Designing a nanobody against a DUF1659 protein

The target is a DUF1659 domain-containing protein from Bacillota, and the sequence used here may be just one domain of it. The binding site spans a helix, a neighboring strand and nearby loops, with a largely hydrophobic center and lysines around the rim.

Target sequence: MAMENVKEKLALKLELDGGMVNGKQKILSKTFSQIKTTADDGNLHTAAKTIANLQQKSLLKVQKVETTTLINQ

Starting nanobody: QVQLVESGGGLVQPGGSLRLSCAASGFTSHILLMNWYRQVPGQGLEWVTSIESDGSTDYADSVKGRFTVSRDNPKSTVSLQMNSLKPEDTGVYYCMALTFGYYVSLHWGQGTQVTVSS

A model of the two together, with the target as the first chain:
């Protein structure tokens, strides 16, 4: 009741294996914004795996990025 | 009534060009990727290219430098420009949309035939 938190937005962030370039592992970052803030974490991870498979790349990391407004009444 | 409708297929000589279009309609979930796949005779389904919601593109090695995918966001249309066509490019080309509502979903078009022959 003293704090009212409002989830403003959610993005799904992926890191994919881009292969070796000049002896270094290349990390490809992809960010998908405008995901509903009510999205289920399991379904988000499934979407990330599906995207990686469709692009024939190994999935290295999946992140949920939220912005939440803190309101004190 | 989700629909993807491909068009622009046909018969073309080696070295020729075709432009395919994919019109999307009836989607209520956010589209994360639009993709092109092809079914080559005697082979399985092969990924050709993807275009992401931010405009980023990716291509299979077999088509890089010859094919270009683009998006017209106001019209919900994705195009595939195919240049320097080879007989091995012959196949049925499918548009596919990956959406995320509550679950991830794949939506396929009916396909358009591309034939590259002398």
């Amino acid at each position: 009741m003293a704090m009212e938190n409002v989830k403003e937005k959610l993005a799904l962030k992926l890191e994919l294996d881009g292969g070796m370039v000049n002896g270094k592992q290349k990390i490809l970052s992809k960010t998908f914004s405008q995901i509903k803030t009510t999205a289920d974490d399991g379904n988000l991870h499934t979407a990330a795996k599906t995207i990686a498979n469709l692009q024939q790349k190994s999935l290295l990391k999946v992140q949920k990025v939220e912005t939440t407004t803190l309101i004190n009444q | 009534q989700v629909q993807l409708v491909e068009s622009g297929g046909g018969l073309v000589q080696p070295g020729g060009s075709l432009r395919l279009s994919c019109a999307a309609s009836g989607f209520t979930s956010h589209i994360l990727l639009m993709n092109w796949y092809r079914q080559v005779p005697g082979q399985g389904l092969e990924w050709v290219t993807s275009i992401e919601s931010d405009g980023s593109t990716d291509y299979a090695d077999s088509v890089k430098g010859r094919f270009t995918v683009s998006r017209d966001n106001p019209k919900s249309t994705v195009s595939l420009q195919m240049n320097s066509l080879k007989p091995e490019d012959t196949g049925v080309y499918y548009c596919m949309a990956l959406t995320f509502g509550y679950y991830v979903s794949l939506h396929w078009g009916q396909g358009t035939q591309v034939t590259v022959s002398s």

Residues are numbered sequentially along each chain, without an antibody numbering scheme. Every structure and binding change here is computed from predicted interfaces, and none is measured. Each variant is built on and compared with the best design so far, called the template. Mutations are always in the nanobody.

We begin with F100T/Y103V in CDR3. Phe100 nestles among target Ile35, Ala39, Asn43, Leu44 and Ala47, while Tyr103 rests on Asn43. Predicted binding is weaker, and the model cannot place the nanobody with confidence. Threonine is probably too small and polar to replace the ring, though both mutations could contribute.

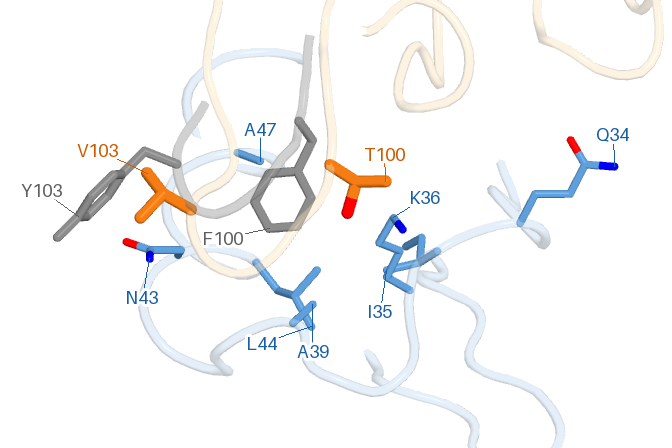
F100T/Y103V near target Ile35, Ala39, Asn43, Leu44 and Ala47, with old side chains gray, new ones orange and target residues blue. The close-ups each come from a single predicted structure, whose polar contacts are dashed; only those that persist from model to model count as bonds in the text.

L32A/Y102W alters CDR1's Leu32, which touches target Phe32 and Ile35, and CDR3's Tyr102, whose backbone hydrogen-bonds to target Asn43. The modelled interface deteriorates, leaving no reliable pose. Alanine may give up useful hydrophobic contact, or tryptophan may fit poorly.

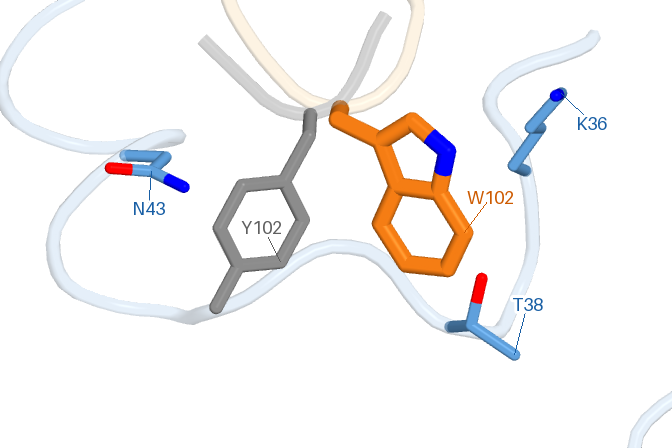
Y102W beside target Lys36, Thr38 and Asn43.

L98F/F100Y enlarges two CDR3 residues: Leu98, lying against target Thr50 and Ile51, and Phe100 in its pocket. The pair is predicted to diminish binding, and the docking becomes uncertain. Tyrosine's hydroxyl could be awkward to bury, but its effect cannot be separated from the added bulk at 98.

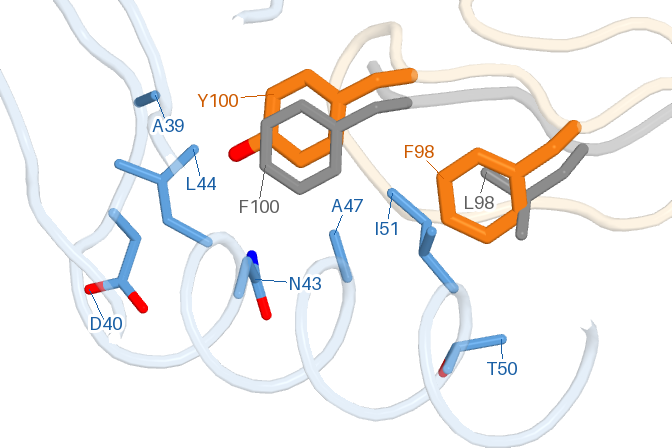
L98F/F100Y with target Asn43, Leu44, Ala47, Thr50 and Ile51.

L32V/F100L trims the side chains that flank target Ile35 while keeping both hydrophobic. Predicted binding weakens, with no trustworthy arrangement of the complex. Greasiness alone seems insufficient, so size and shape likely matter at one or both positions.

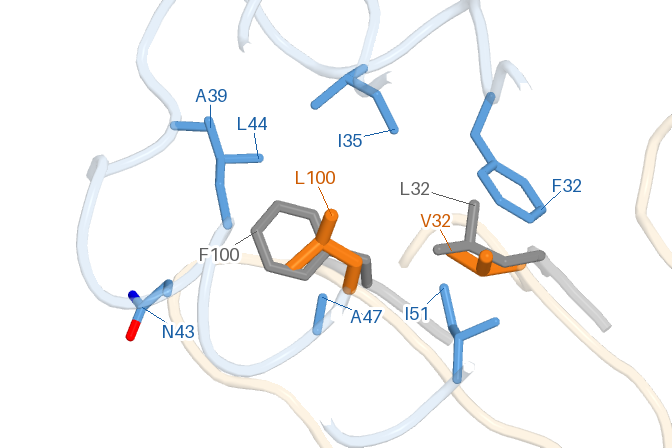
L32V/F100L around target Phe32, Ile35, Leu44 and Ala47.

L98Y changes only the leucine facing target Thr50 and Ile51. The modelled interface deteriorates sharply, and no convincing pose emerges. A long, rigid side chain ending in a hydroxyl may be hard to accommodate against this mostly nonpolar stretch of helix.

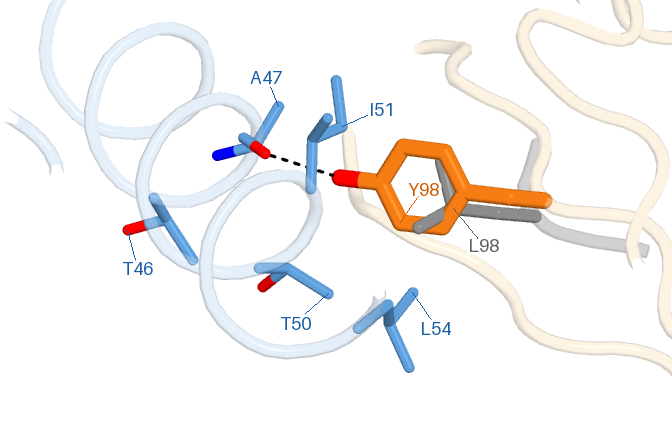
L98Y facing target Ala47, Thr50, Ile51 and Leu54.

L33K/L98M/Y102L replaces CDR1's Leu33, which contacts target Ile51, along with Leu98 on the same helix and Tyr102 at target Asn43. Predicted binding is far weaker, and the nanobody's position is unresolved. Placing a charge against isoleucine is a plausible cause, although three simultaneous changes leave that open.

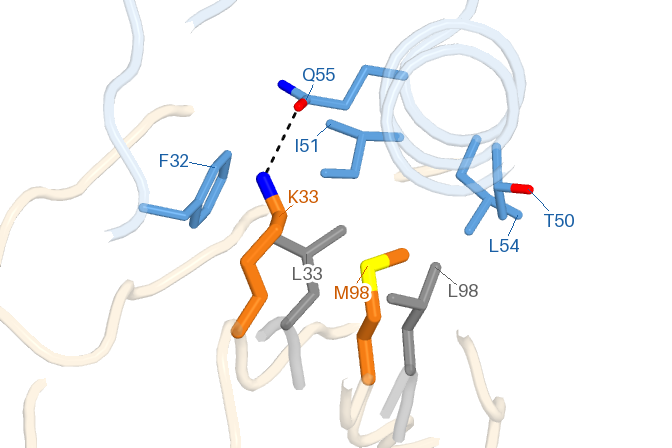
L33K/L98M near target Phe32, Thr50, Ile51 and Leu54.

L32W/F100N/V104W changes Leu32 by target Phe32, Phe100 in its pocket, and CDR3's Val104, which sits on target Ala47 and Thr50. This is predicted to diminish binding greatly, again without a dependable pose. Asparagine would be a poor filler for a hydrophobic hollow, and two tryptophans may crowd the surface.

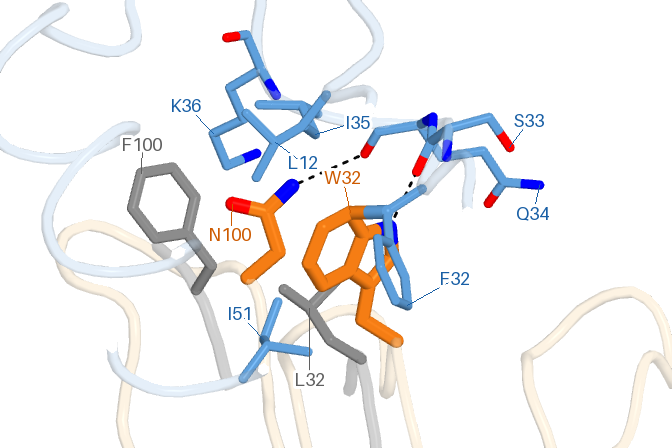
L32W/F100N with target Phe32, Gln34, Ile35 and Ile51.

L32G/L33I acts on the adjacent CDR1 leucines, which between them cover target Phe32, Ile35 and Ile51. The modelled interface deteriorates, and the binding geometry is in doubt. Glycine removes a side chain and can loosen a loop, while isoleucine branches closer to the backbone, so either could disturb the fit.

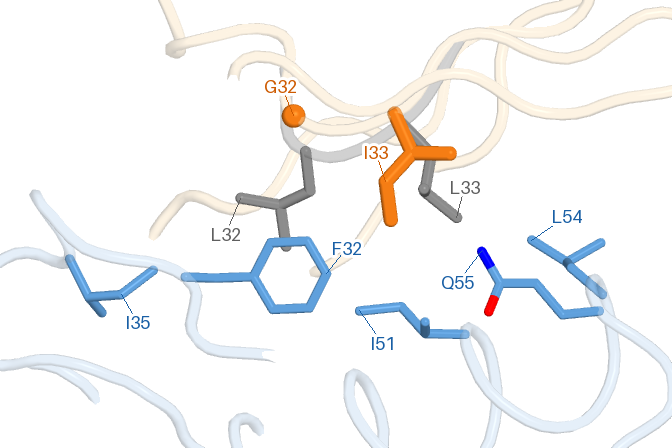
L32G/L33I laid onto the template's pose, near target Phe32, Ile35 and Ile51.

V104F puts a ring in place of the valine resting on target Ala47 and Thr50. Predicted binding is weaker, and the model settles on no clear placement. The likely explanation is limited room where the loop runs close to the helix.

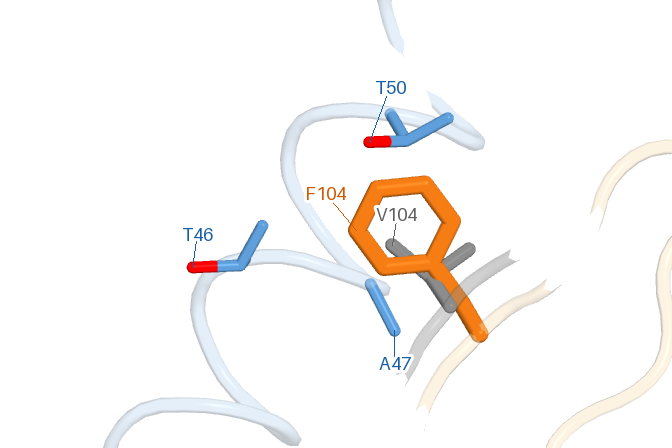
V104F against target Thr46, Ala47 and Thr50.

Y102D/L106I changes Tyr102, with its backbone bond to target Asn43, and CDR3's Leu106, which only grazes target Thr50 and Leu54. The pair is predicted to boost binding and becomes the template. Asp102 keeps the backbone bond and adds a salt bridge to target Lys36, while Ile106 settles onto Thr50 and Leu54. The nanobody's His30 also gains contact with target Gln34 and a hydrogen bond to the backbone of Ser33. Charge pairing and closer packing may both help.

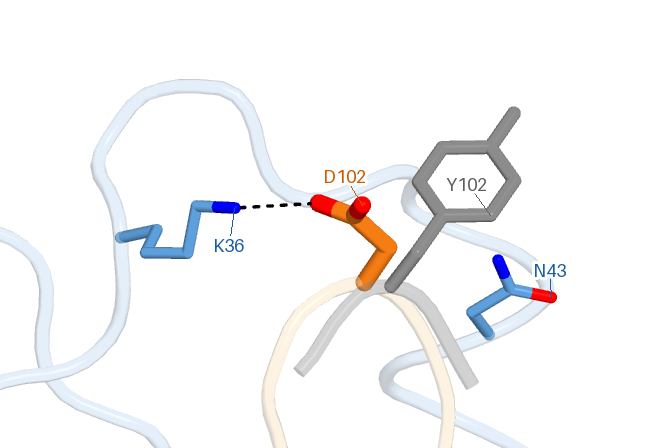
Y102D with target Lys36 and Asn43.

N35L swaps a CDR1 asparagine that hardly reaches target Leu54. The modelled interface improves, and Leu35 is carried forward. It packs against Leu54, as nanobody Leu98 now does, while nanobody Trp47 and Ser50 meet target Gln56 and Gln55, respectively. In exchange, His30 loses its hydrogen bond and Leu33 leaves target Ile51. The gain plausibly comes from giving the target's leucine a nonpolar partner.

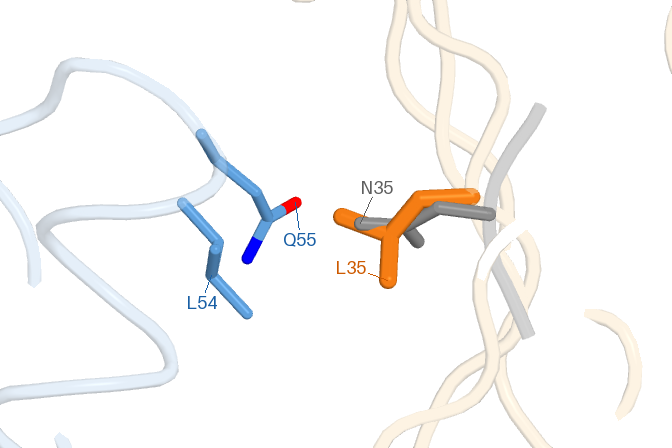
N35L next to target Leu54 and Gln55.

L33F/L98Y/Y103F replaces Leu33, now against target Gln55, Leu98, on target Thr50, Ile51 and Leu54, and Tyr103, which skims target Asn43. Predicted binding is much weaker, with no credible pose. L98Y was very costly alone in the earlier model, making it the leading suspect.

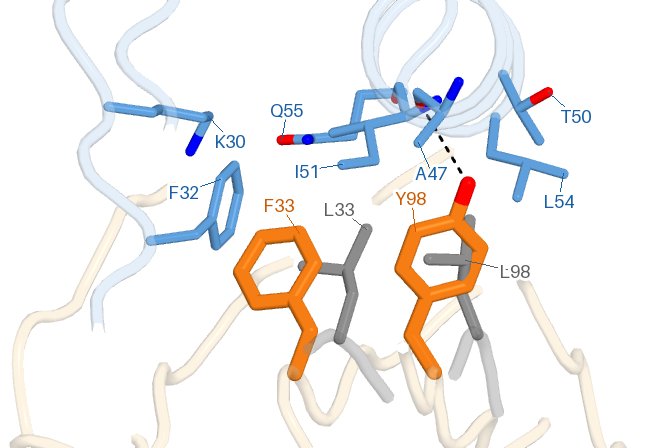
L33F/L98Y with target Phe32, Thr50, Ile51, Leu54 and Gln55.

L33I/L35N alters the leucine at target Gln55 and restores asparagine opposite target Leu54. The combination is predicted to diminish binding. Ile33 reaches target Phe32 and Ile51, but Asn35 holds no lasting contact and nanobody Ser50 no longer packs on Gln55. This fits the benefit seen for Leu35, although Ile33 may have its own cost.

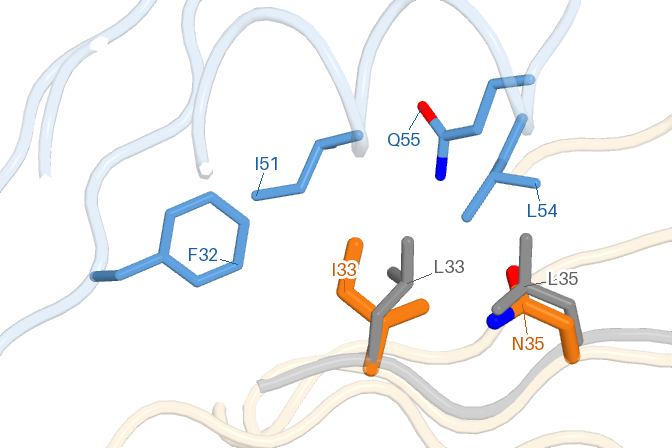
L33I/L35N near target Phe32, Ile51, Leu54 and Gln55.

L32I exchanges the leucine touching target Phe32 for its isomer. The modelled interface deteriorates severely. Ile32 still touches Phe32 and even adds target Ile51, so the contacts do not explain the loss. Branching beside the backbone might strain CDR1, but that is conjecture.

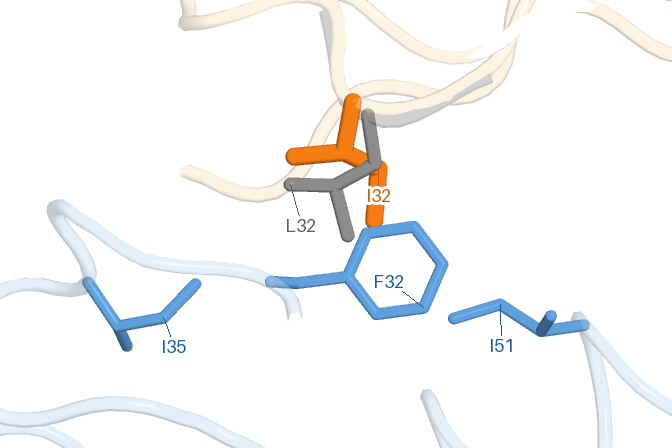
L32I among target Phe32, Ile35 and Ile51.

L35G/D58Y/L98F changes two leucines that contact target Leu54, plus CDR2's Asp58, which forms a salt bridge with target Lys57. Predicted binding is about the same, and the template stays. Gly35 loses its contact, but Phe98 extends to target Ala47, and Tyr58 trades the salt bridge for packing on target Leu28, Lys30 and Lys57 and a hydrogen bond to Lys30. Nanobody Leu33 picks up Leu54, while Phe100 slips off target Ala39. Gains and losses may cancel. Position 98 can evidently hold a ring in this setting, hinting that tyrosine's hydroxyl was the earlier problem.

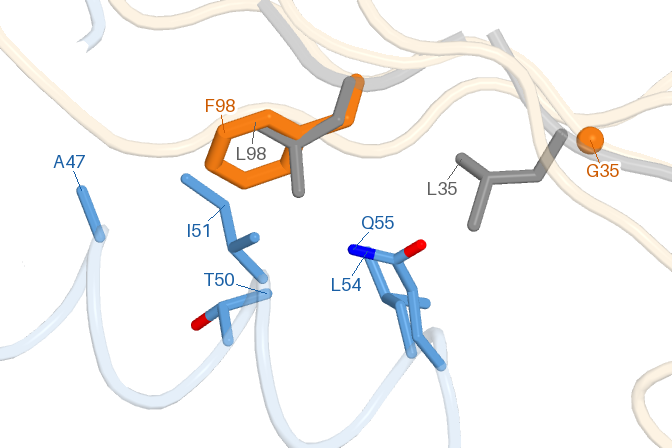
L35G/L98F along target Ala47, Thr50, Ile51 and Leu54.

L33T/F100L shrinks both the leucine at target Gln55 and the phenylalanine in the pocket. Predicted binding is far weaker. Thr33 only brushes target Ile51 and Gln55, and Leu100 retains just Ile35 of the ring's target neighbors. Nanobody Trp47, Ser50 and Ile106 also lose contacts, and new hydrogen bonds from Glu52 and Asp54 do not compensate. An underfilled pocket is a likely contributor.

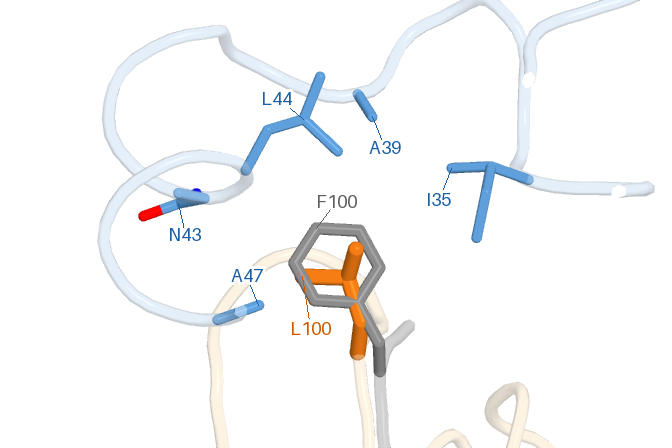
F100L with target Ile35, Ala39, Asn43, Leu44 and Ala47.

H30I/E52D changes CDR1's His30, now barely in reach of target Ser33 and Gln34, and CDR2's Glu52, which pairs with target Lys30 and leans on Phe32. The modelled interface improves, and both mutations join the template. Ile30 packs on Gln34 and Asp52 preserves both of glutamate's interactions, though nanobody Ile106 lets go of target Thr50. The added packing or a shorter, less flexible acid could be responsible.

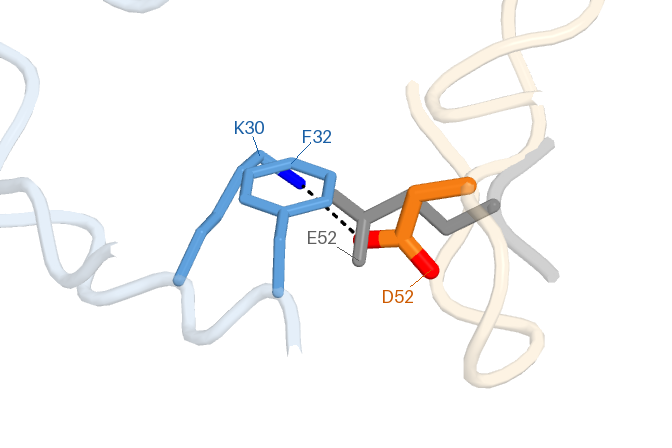
E52D beside target Lys30 and Phe32.

S50N/D52L alters CDR2's Ser50, hydrogen-bonded to target Gln55, and the aspartate paired with target Lys30. It is predicted to diminish binding. Asn50 keeps the hydrogen bond, whereas Leu52 lies against Lys30 and Phe32 with no charge to offer. Nanobody Leu33 regains target Ile51, but Trp47 leaves Gln56. The missing salt bridge is the simplest explanation, though it is not tested alone.

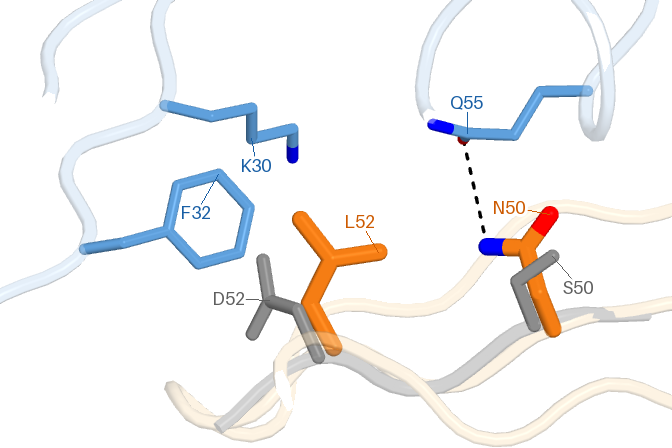
S50N/D52L with target Lys30, Phe32 and Gln55.

Y103V/V104P/S105V rewrites a stretch of CDR3 in which Tyr103 skims target Asn43, Val104 sits on target Ala47 and Thr50, and Ser105 has no stable partner. Predicted binding is stronger, making this the template. Pro104 packs on target Thr46 and Ala47, while the two valines contribute little direct contact. Nanobody Leu33 recovers target Ile51 and Ile106 recovers Thr50, as Met96 parts from Leu54. Proline may stiffen the loop in a suitable shape, but the credit belongs to the trio.

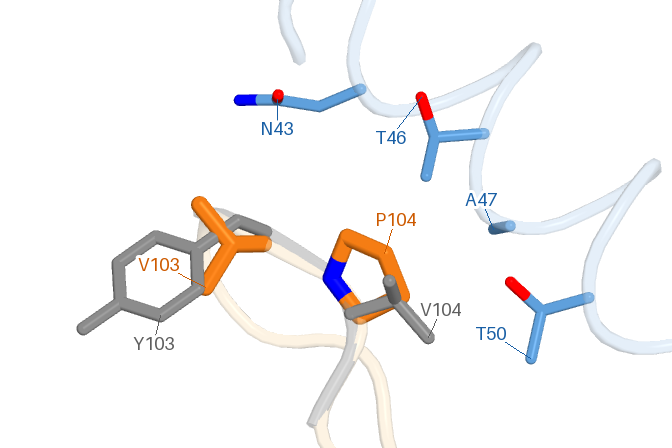
Y103V/V104P against target Asn43, Thr46, Ala47 and Thr50.

That variant is the best overall, carrying H30I/N35L/E52D/Y102D/Y103V/V104P/S105V/L106I. Its predicted binding is far stronger than the starting nanobody's, and its interface is modelled with confidence.

Final nanobody: QVQLVESGGGLVQPGGSLRLSCAASGFTSIILLMLWYRQVPGQGLEWVTSIDSDGSTDYADSVKGRFTVSRDNPKSTVSLQMNSLKPEDTGVYYCMALTFGDVPVIHWGQGTQVTVSS

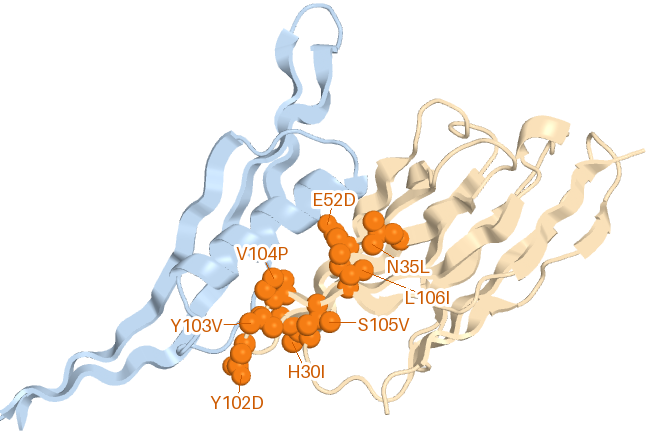
The final complex, with the target pale blue, the nanobody pale orange and side chains that differ from the start as orange spheres.

The predictions favor a binder with a closely fitted hydrophobic center. Phe100 fills the pocket around target Ile35, Ala39, Leu44 and Ala47, and Leu32 and Leu33 cover target Phe32, Ile51 and Gln55. Every variant replacing one of these three scores worse, though only position 32 is tested alone. Leu35, Leu98 and Ile106 give target Leu54 nonpolar company, and position 104 suits a compact residue such as valine or proline.

Around the rim, the favored design sets Asp52, Asp58 and Asp102 against target Lys30, Lys57 and Lys36, respectively, although tyrosine at 58 is tolerated in one combination. Hydrogen bonds link Ser50 to target Gln55, framework Tyr37 to the backbone of target Leu54, and the backbone at 102 to target Asn43. The predictions argue against tyrosine at 98, large rings at 104, smaller or more polar residues at 100, removing the acid at 52, and assuming that isoleucine can stand in for leucine at 32.